The target is ribosome-binding factor A from Thermosulfidibacter takaii.

Target sequence: MMKGYKRTDRLAELIREEIADILISGSVKDLDIGFVTITRVKVSADLSFADVYFSVLDGSWDYTKQQLEMHRVEIQSYIGRDLRLKRLPKLRFFEDRSLEHVERIETLLKRIKDEEECS

Starting nanobody, numbered sequentially along the chain: QVQLQESGGGLVQAGGSLRLSCAASERNGGIYVMGWFRQAPGREREFLAQINLKNGKTYYAESVKDRTTISRDNAKNTVYLEMNNLNADDTGIYFCAAEALSLRRGKRQHFYWGQGTQVTVSS

Folding the sequences together gives this model.
Amino acid sequence: MMKGYKRTDRLAELIREEIADILISGSVKDLDIGFVTITRVKVSADLSFADVYFSVLDGSWDYTKQQLEMHRVEIQSYIGRDLRLKRLPKLRFFEDRSLEHVERIETLLKRIKDEEECS
Amino acid sequence: QVQLQESGGGLVQAGGSLRLSCAASERNGGIYVMGWFRQAPGREREFLAQINLKNGKTYYAESVKDRTTISRDNAKNTVYLEMNNLNADDTGIYFCAAEALSLRRGKRQHFYWGQGTQVTVSS
Repeated sequence: MMKGYKRTDRLAELIREEIADILISGSVKDLDIGFVTITRVKVSADLSFADVYFSVLDGSWDYTKQQLEMHRVEIQSYIGRDLRLKRLPKLRFFEDRSLEHVERIETLLKRIKDEEECS
Repeated sequence: QVQLQESGGGLVQAGGSLRLSCAASERNGGIYVMGWFRQAPGREREFLAQINLKNGKTYYAESVKDRTTISRDNAKNTVYLEMNNLNADDTGIYFCAAEALSLRRGKRQHFYWGQGTQVTVSS
């Protein structure tokens, strides 16, 4: 069965990449976060919302969510600029505790690294 | 591809200090955060400290904030952990960790662990 998620899946992946890039670059100067992984983004069919799932390794779930929410508008501004979006979806942040344990995250990253390593 | 090598572990007297270092391979790795965790026997791995390599901002676990310092060598992807006033509860394996952004298509965040270095606090 074909669902509408293919059209929004590409946008979701682009948004995931941009959020990760924004967090890493320090572009949002007052954003107070650490080991944060953006695990998944889901974009609503009407492009009104982008649900952003994150995981933390330091146990700072509530604080990290608060920090992301406090800077939501600035994060959205960078996304809209960098991706040149005609319609900027509103970000909603959700915890993804499925990757809470370090061993699970390490295993996934190692598999990707082993398959994608360039010499 | 990021490889992490911890050093500086061993036997430490109660009330003393530990000084650990972690060197990361820089080639092709886009490392942006490094930090330290530890695992005591019978307990889950515990976050201690981290430093953002882009802006130098540091963060500490509240339980060790008053006696812990993380720092870096600007010339290398090397970070250091100093912890003072050690007690028996500080015994465990100390792990260096790094998070990097892949330069490959898809720009994925990668998390890397070192092998760990044993710290044992004796009375």

All structures and binding changes described here are computed predictions, not laboratory measurements.

## Variant 1

When p.Lys54Ile, p.Ala98Gly, p.Glu99Leu and p.Arg104Gly are applied, contact with the target should strengthen. In CDR3, Leu99 gives up the glutamate's hydrogen bond to target Thr37 but still packs against target Phe35, plausibly a better neighbour for a hydrocarbon than for a charge. In CDR2, Ile54 rests on target Ile24, which the lysine only grazed. Position 98 remains marginal and 104 makes no stable contact. The four substitutions share the credit and are carried forward.

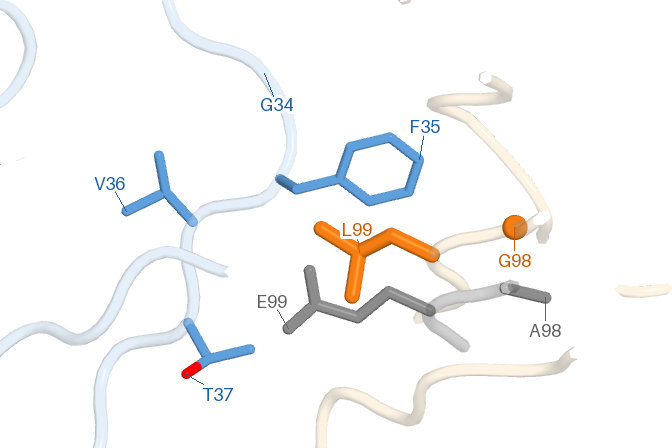
Substitutions p.Glu99Leu and p.Ala98Gly beside target Phe35 and Thr37, with old side chains gray, new ones orange and target residues blue. Throughout, dashed lines are the polar contacts of just the one model drawn; the text goes by what most predictions agree on, which may be fewer bonds.

## Variant 2

The CDR3 substitution p.Arg108Tyr pushes predicted binding downward. Tyrosine still lies against target Arg16 and removes a close pairing of positive charges, but binder Gln109 loses its packing on target Ala20. Relieving the apparent repulsion may not compensate for disturbing the loop, and Arg108 stays.

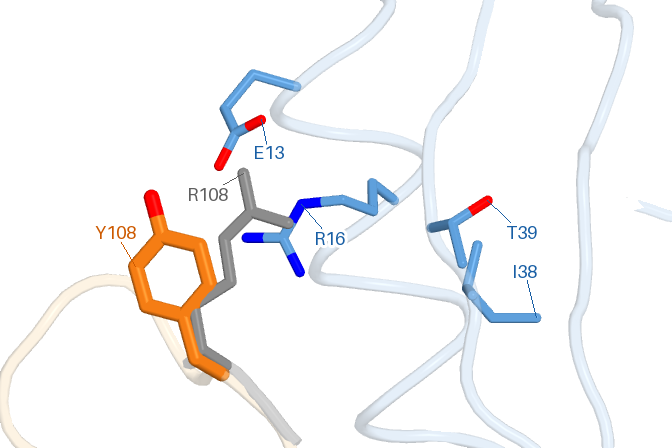
Substitution p.Arg108Tyr near target Glu13 and Arg16.

## Variant 3

Relative to the best design so far, p.Asn52Arg makes the nanobody a poorer predicted binder. This CDR2 position exchanges a hydrogen bond to the backbone of target Ile33 for one to the backbone of target Leu23. The exchange does not clearly explain the decline, and the variant is set aside.

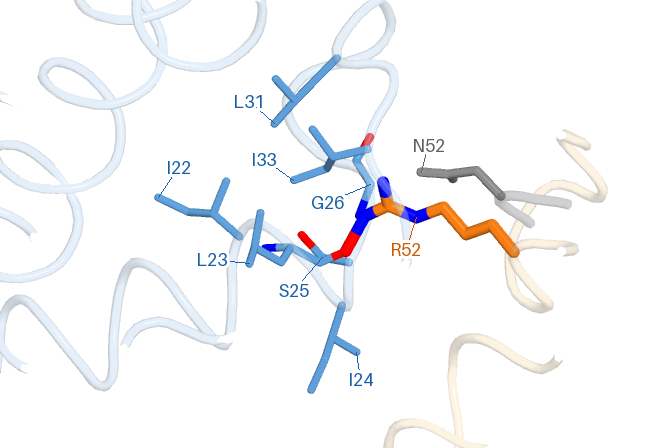
Substitution p.Asn52Arg near target Leu23 and Ile33.

## Variant 4

The model suggests that p.Gly30Arg, p.Asn52Arg and p.Lys107Arg together leave affinity higher than before. Arg52 now bonds to the backbones of both target Leu23 and Ile33. In CDR3, Arg107 keeps the salt bridge to target Asp21 and, in place of packing on Glu17, makes a backbone hydrogen bond to Arg16. Arg30 in CDR1 only brushes target Ile24. Since Arg52 alone was unfavorable, the gain probably depends on its companions. All three are retained.

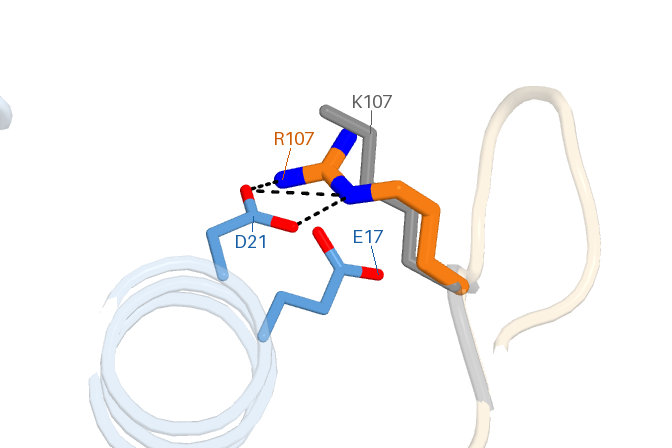
Substitution p.Lys107Arg beside target Glu17 and Asp21, with the old binder laid onto the new pose.

## Variant 5

With p.Gly106Phe, the modelled association seems to deteriorate. The ring barely reaches target Glu17, so it adds little, while binder Arg52 loses its bond to the target Ile33 backbone. Glycine may allow a CDR3 conformation that phenylalanine resists, and it is kept.

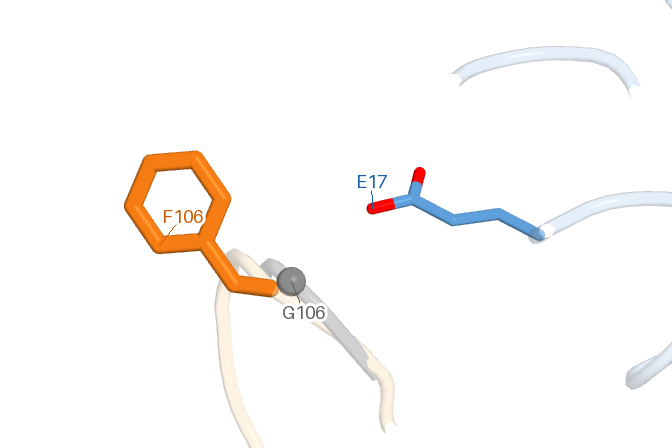
Substitution p.Gly106Phe near target Glu17.

## Variant 6

Combining p.Gly35Ser, p.Arg52Ser, p.Ile54Val and p.Ala97Ser produces much looser predicted binding than the best design so far. No reliable pose emerges, so only the former contacts can be read. Ser52 is probably too short for arginine's backbone bonds, Val54 trims a contact with target Ser25, and serines at 35 and 97 introduce hydroxyls near target Phe35. Any of these could contribute, and none is kept.

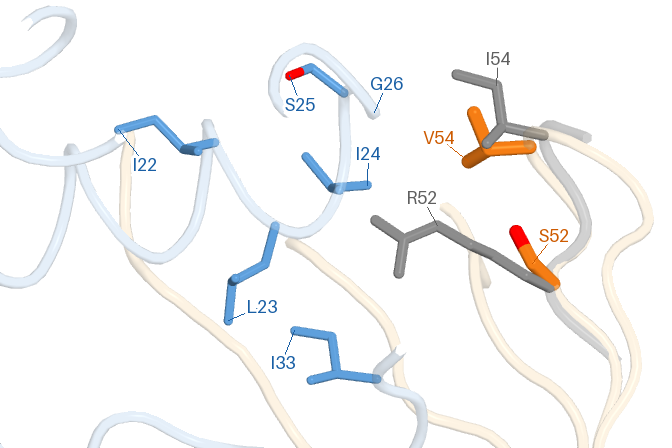
Substitutions p.Ile54Val and p.Arg52Ser near target Leu23, Ser25 and Ile33, with the variant laid onto the earlier pose.

## Variant 7

When p.Phe111Val is applied in CDR3, binding should strengthen. Phenylalanine packed against target Phe35, Thr37 and Leu57, whereas valine retains only Leu57. Binder Gln50 gains a hydrogen bond to target Asp58, although binder Phe37 leaves that aspartate and Arg52 loses its bond to target Ile33. The smaller side chain may let the surfaces settle together more comfortably. Val111 is carried forward.

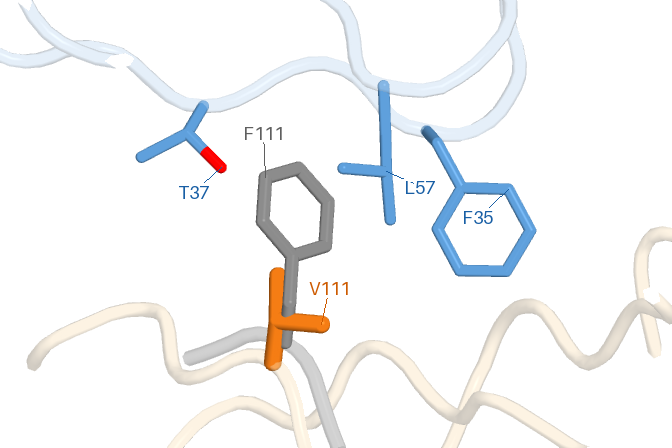
Substitution p.Phe111Val beside target Phe35, Thr37 and Leu57.

## Variant 8

Together, p.Tyr32Phe, p.Gly98Gln, p.Gly106Leu and p.Arg107Ser push predicted binding sharply downward, and the binder cannot be placed with confidence. Serine cannot reproduce the salt bridge from Arg107 to target Asp21. Two glycines that barely met the target also gain bulk, and position 32, on target Ile24, loses its hydroxyl. These effects cannot be separated, and the variant is discarded.

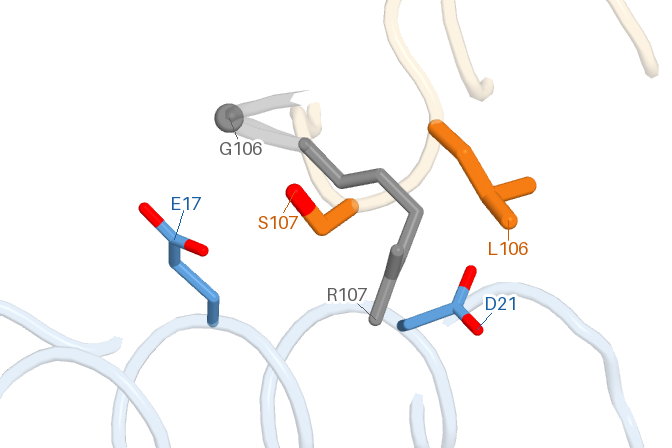
Substitutions p.Arg107Ser and p.Gly106Leu near target Glu17 and Asp21.

## Variant 9

Against the best design so far, p.Val33Tyr, p.Met34Phe, p.Gly35Ala and p.Tyr59Arg yield a poorer predicted binder. In CDR1, Tyr33 adds a hydrogen bond to the target Ile33 backbone and Ala35 packs on target Phe35, while Phe34 stays peripheral. Arg59 in CDR2 forms a salt bridge with target Asp58. However, binder Phe37 and Gln50 both lose contact with target Phe35, and Gln50 loses its bond to Asp58. The added bulk may displace established contacts, and the set is dropped.

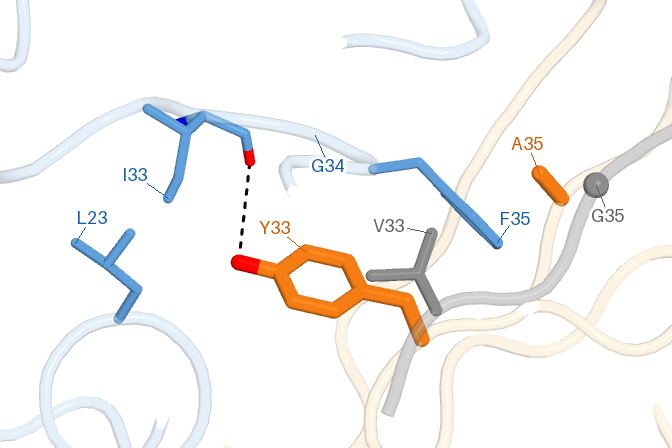
Substitutions p.Val33Tyr and p.Gly35Ala beside target Ile33, Gly34 and Phe35.

## Variant 10

The model suggests that p.Ile54Asn, p.Gly98Ala, p.Leu99Arg and p.His110Ser leave affinity far lower than before. Arg99 hydrogen-bonds to target Thr37 and the Val36 backbone, but the pose shifts: binder Arg107 loses its bond to target Arg16, and Gln109 its packing on Thr37. Asn54 only skims target Ser25, where isoleucine packed, and Ala98 and Ser110 touch little. A charge beside target Phe35 may be costly despite its bonds. Nothing is carried forward.

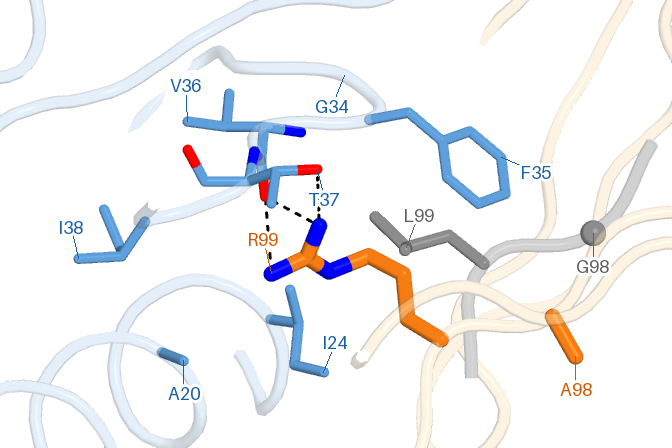
Substitutions p.Leu99Arg and p.Gly98Ala beside target Phe35, Val36 and Thr37.

## Variant 11

With p.Gly29Phe, p.Ile31Val, p.Leu99Arg and p.His110Thr, the predicted association seems to deteriorate greatly. Positions 29, 31 and 110 have no stable target contact before or after. Arg99 lies along target Phe35, Val36 and Thr37 and bonds to the threonine, while binder Trp113 leaves target Leu57. Arginine at 99 is again the likeliest cause, though it is not tested alone. The variant is rejected.

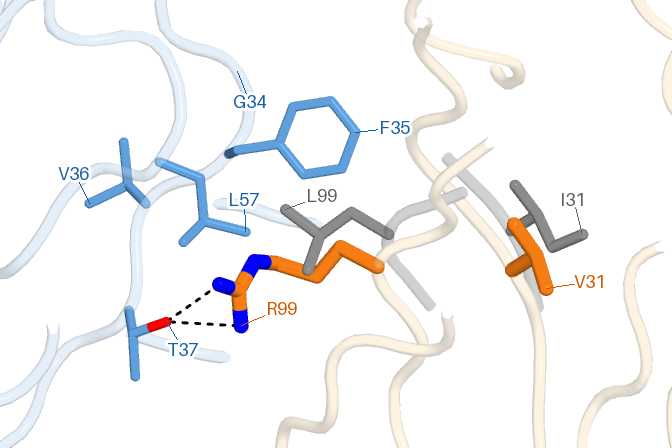
Substitutions p.Leu99Arg and p.Ile31Val, shown with target Phe35, Val36, Thr37 and Leu57.

## Variant 12

Introducing p.Gly35Ala, p.Arg52Leu, p.Arg107Ile and p.Gln109Leu produces far looser predicted binding, with no dependable pose. Besides adding a methyl near target Phe35, the set replaces three polar anchors with hydrocarbon. Arg52 bonded to the backbone of target Leu23 and Leu31, Arg107 paired with Asp21, and Gln109 bonded to the backbone of Val36 and Ile38. Leaving these partners unsatisfied may explain the result, and the earlier residues stay.

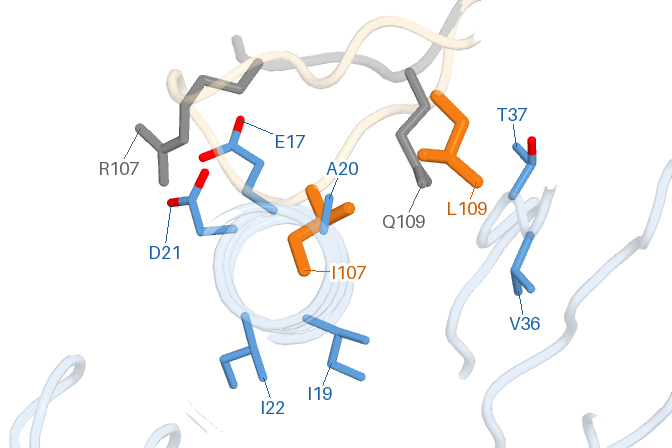
Substitutions p.Gln109Leu and p.Arg107Ile near target Asp21, Val36 and Thr37, with the variant laid onto the earlier pose.

## Variant 13

When p.Val33Asn, p.Leu99Thr, p.Arg107Tyr and p.Arg108Lys are applied, contact with the target should weaken greatly. Again no trustworthy pose is found. Two nonpolar residues on target Phe35 become polar, and position 107 loses the charge that paired with target Asp21. Lys108 remains positive but may not reproduce the salt bridge that Arg108 makes with target Glu13 in the best design so far. None is adopted.

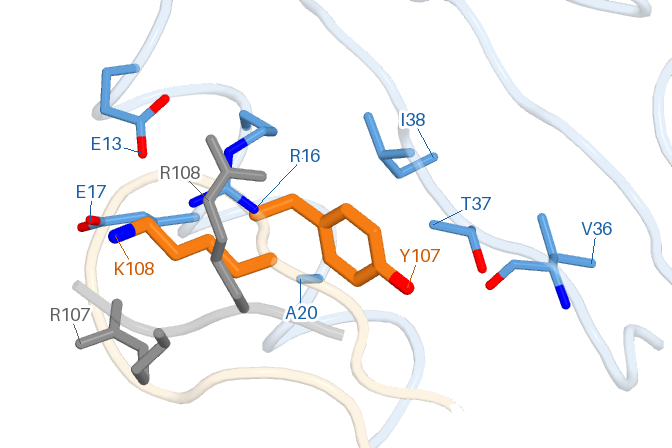
Substitutions p.Arg107Tyr and p.Arg108Lys near target Glu13, Arg16 and Glu17, with the variant laid onto the earlier pose.

## Variant 14

Together, p.Gly29Val, p.Tyr32Asn, p.Gly56Asp and p.Gly98Ala push predicted binding upward. Their own contacts explain little: Asn32 packs on target Ile24 as tyrosine did, the restored Ala98 only grazes target Phe35, and positions 29 and 56 lack stable contacts. Elsewhere, binder Arg52, Leu99 and Leu101 gain packing on target Ile33, Val36 and Asp21, respectively, which suggests that the loops seat more closely. All four substitutions are retained.

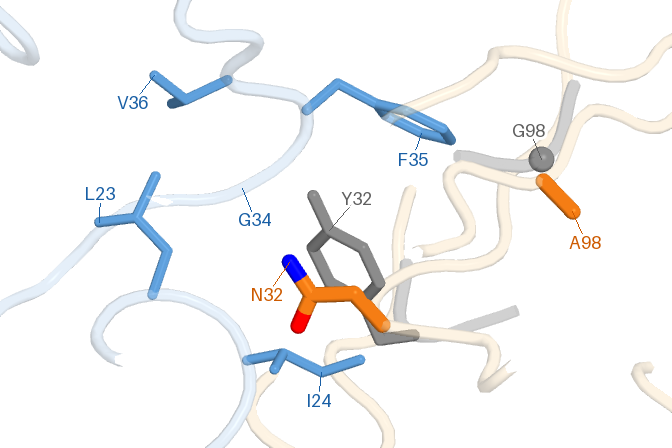
Substitutions p.Tyr32Asn and p.Gly98Ala near target Ile24 and Phe35.

## Variant 15

Relative to the best design so far, p.Asn32Tyr, p.Leu99Gln and p.Val111Asp make a poorer predicted binder. Tyr32 still meets target Ile24, and Gln99 trades packing on target Val36 for hydrogen bonds to its backbone and to Thr37. Asp111 places a charge against target Leu57, near Asp58, with which binder Gln50 loses contact. Polar groups probably suit this largely hydrophobic patch poorly, and the variant is not kept.

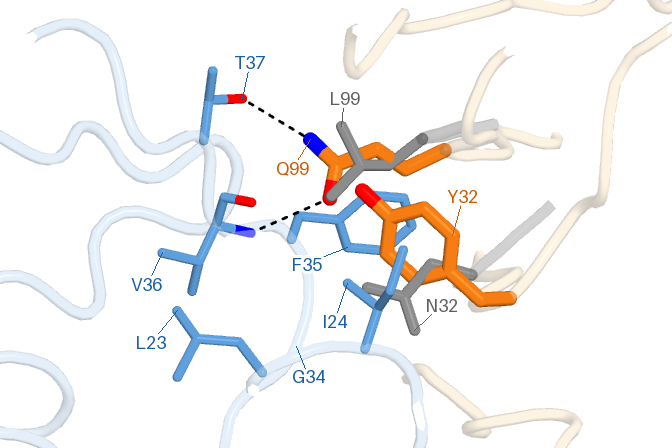
Substitutions p.Leu99Gln and p.Asn32Tyr near target Ile24, Phe35, Val36 and Thr37.

## What the target favors

The best design overall is variant 14, which has a confidently modelled interface and is predicted to bind far better than the starting nanobody.

Final sequence: QVQLQESGGGLVQAGGSLRLSCAASERNVRINVMGWFRQAPGREREFLAQIRLINDKTYYAESVKDRTTISRDNAKNTVYLEMNNLNADDTGIYFCAALALSLGRGRRQHVYWGQGTQVTVSS

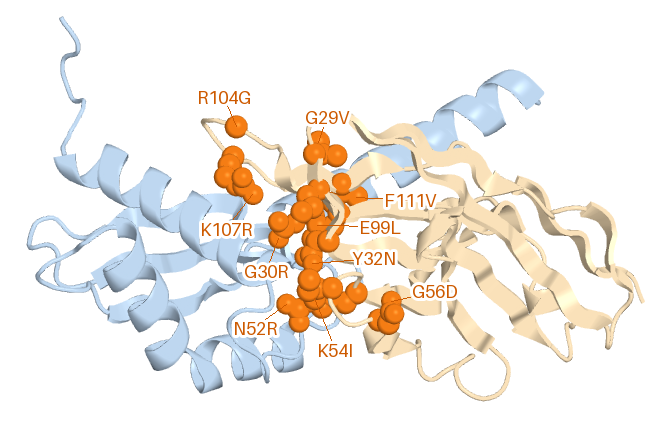
The final complex, with the target pale blue, the binder pale orange and side chains that differ from the start as orange spheres.

The predictions favor nonpolar cover for target Phe35 and Leu57, supplied by binder Val33, Phe37, Ala97, Leu99, Val111 and Trp113. Valine is preferred to phenylalanine at 111, the only improvement traced to a single substitution. Every variant replacing Leu99 with a polar residue fares worse, even with added hydrogen bonds, although other substitutions always accompany it. Binder Leu101 covers the target helix at Ala20, Asp21 and Ile24.

Around this core, the predictions favor specific polar partners: a positive residue at binder position 107 for target Asp21, Gln109 for the backbone of target Val36 and Ile38, and Gln50 for target Asp58. Arg52 reaches the backbone of target Leu23 and Leu31, but appears useful only in combination.

The modelled outcomes argue against aromatic replacements for binder Gly106 or Arg108 and, less directly, against crowding target Phe35 or stripping the polar anchors. New contacts appear to help only when the existing core stays seated.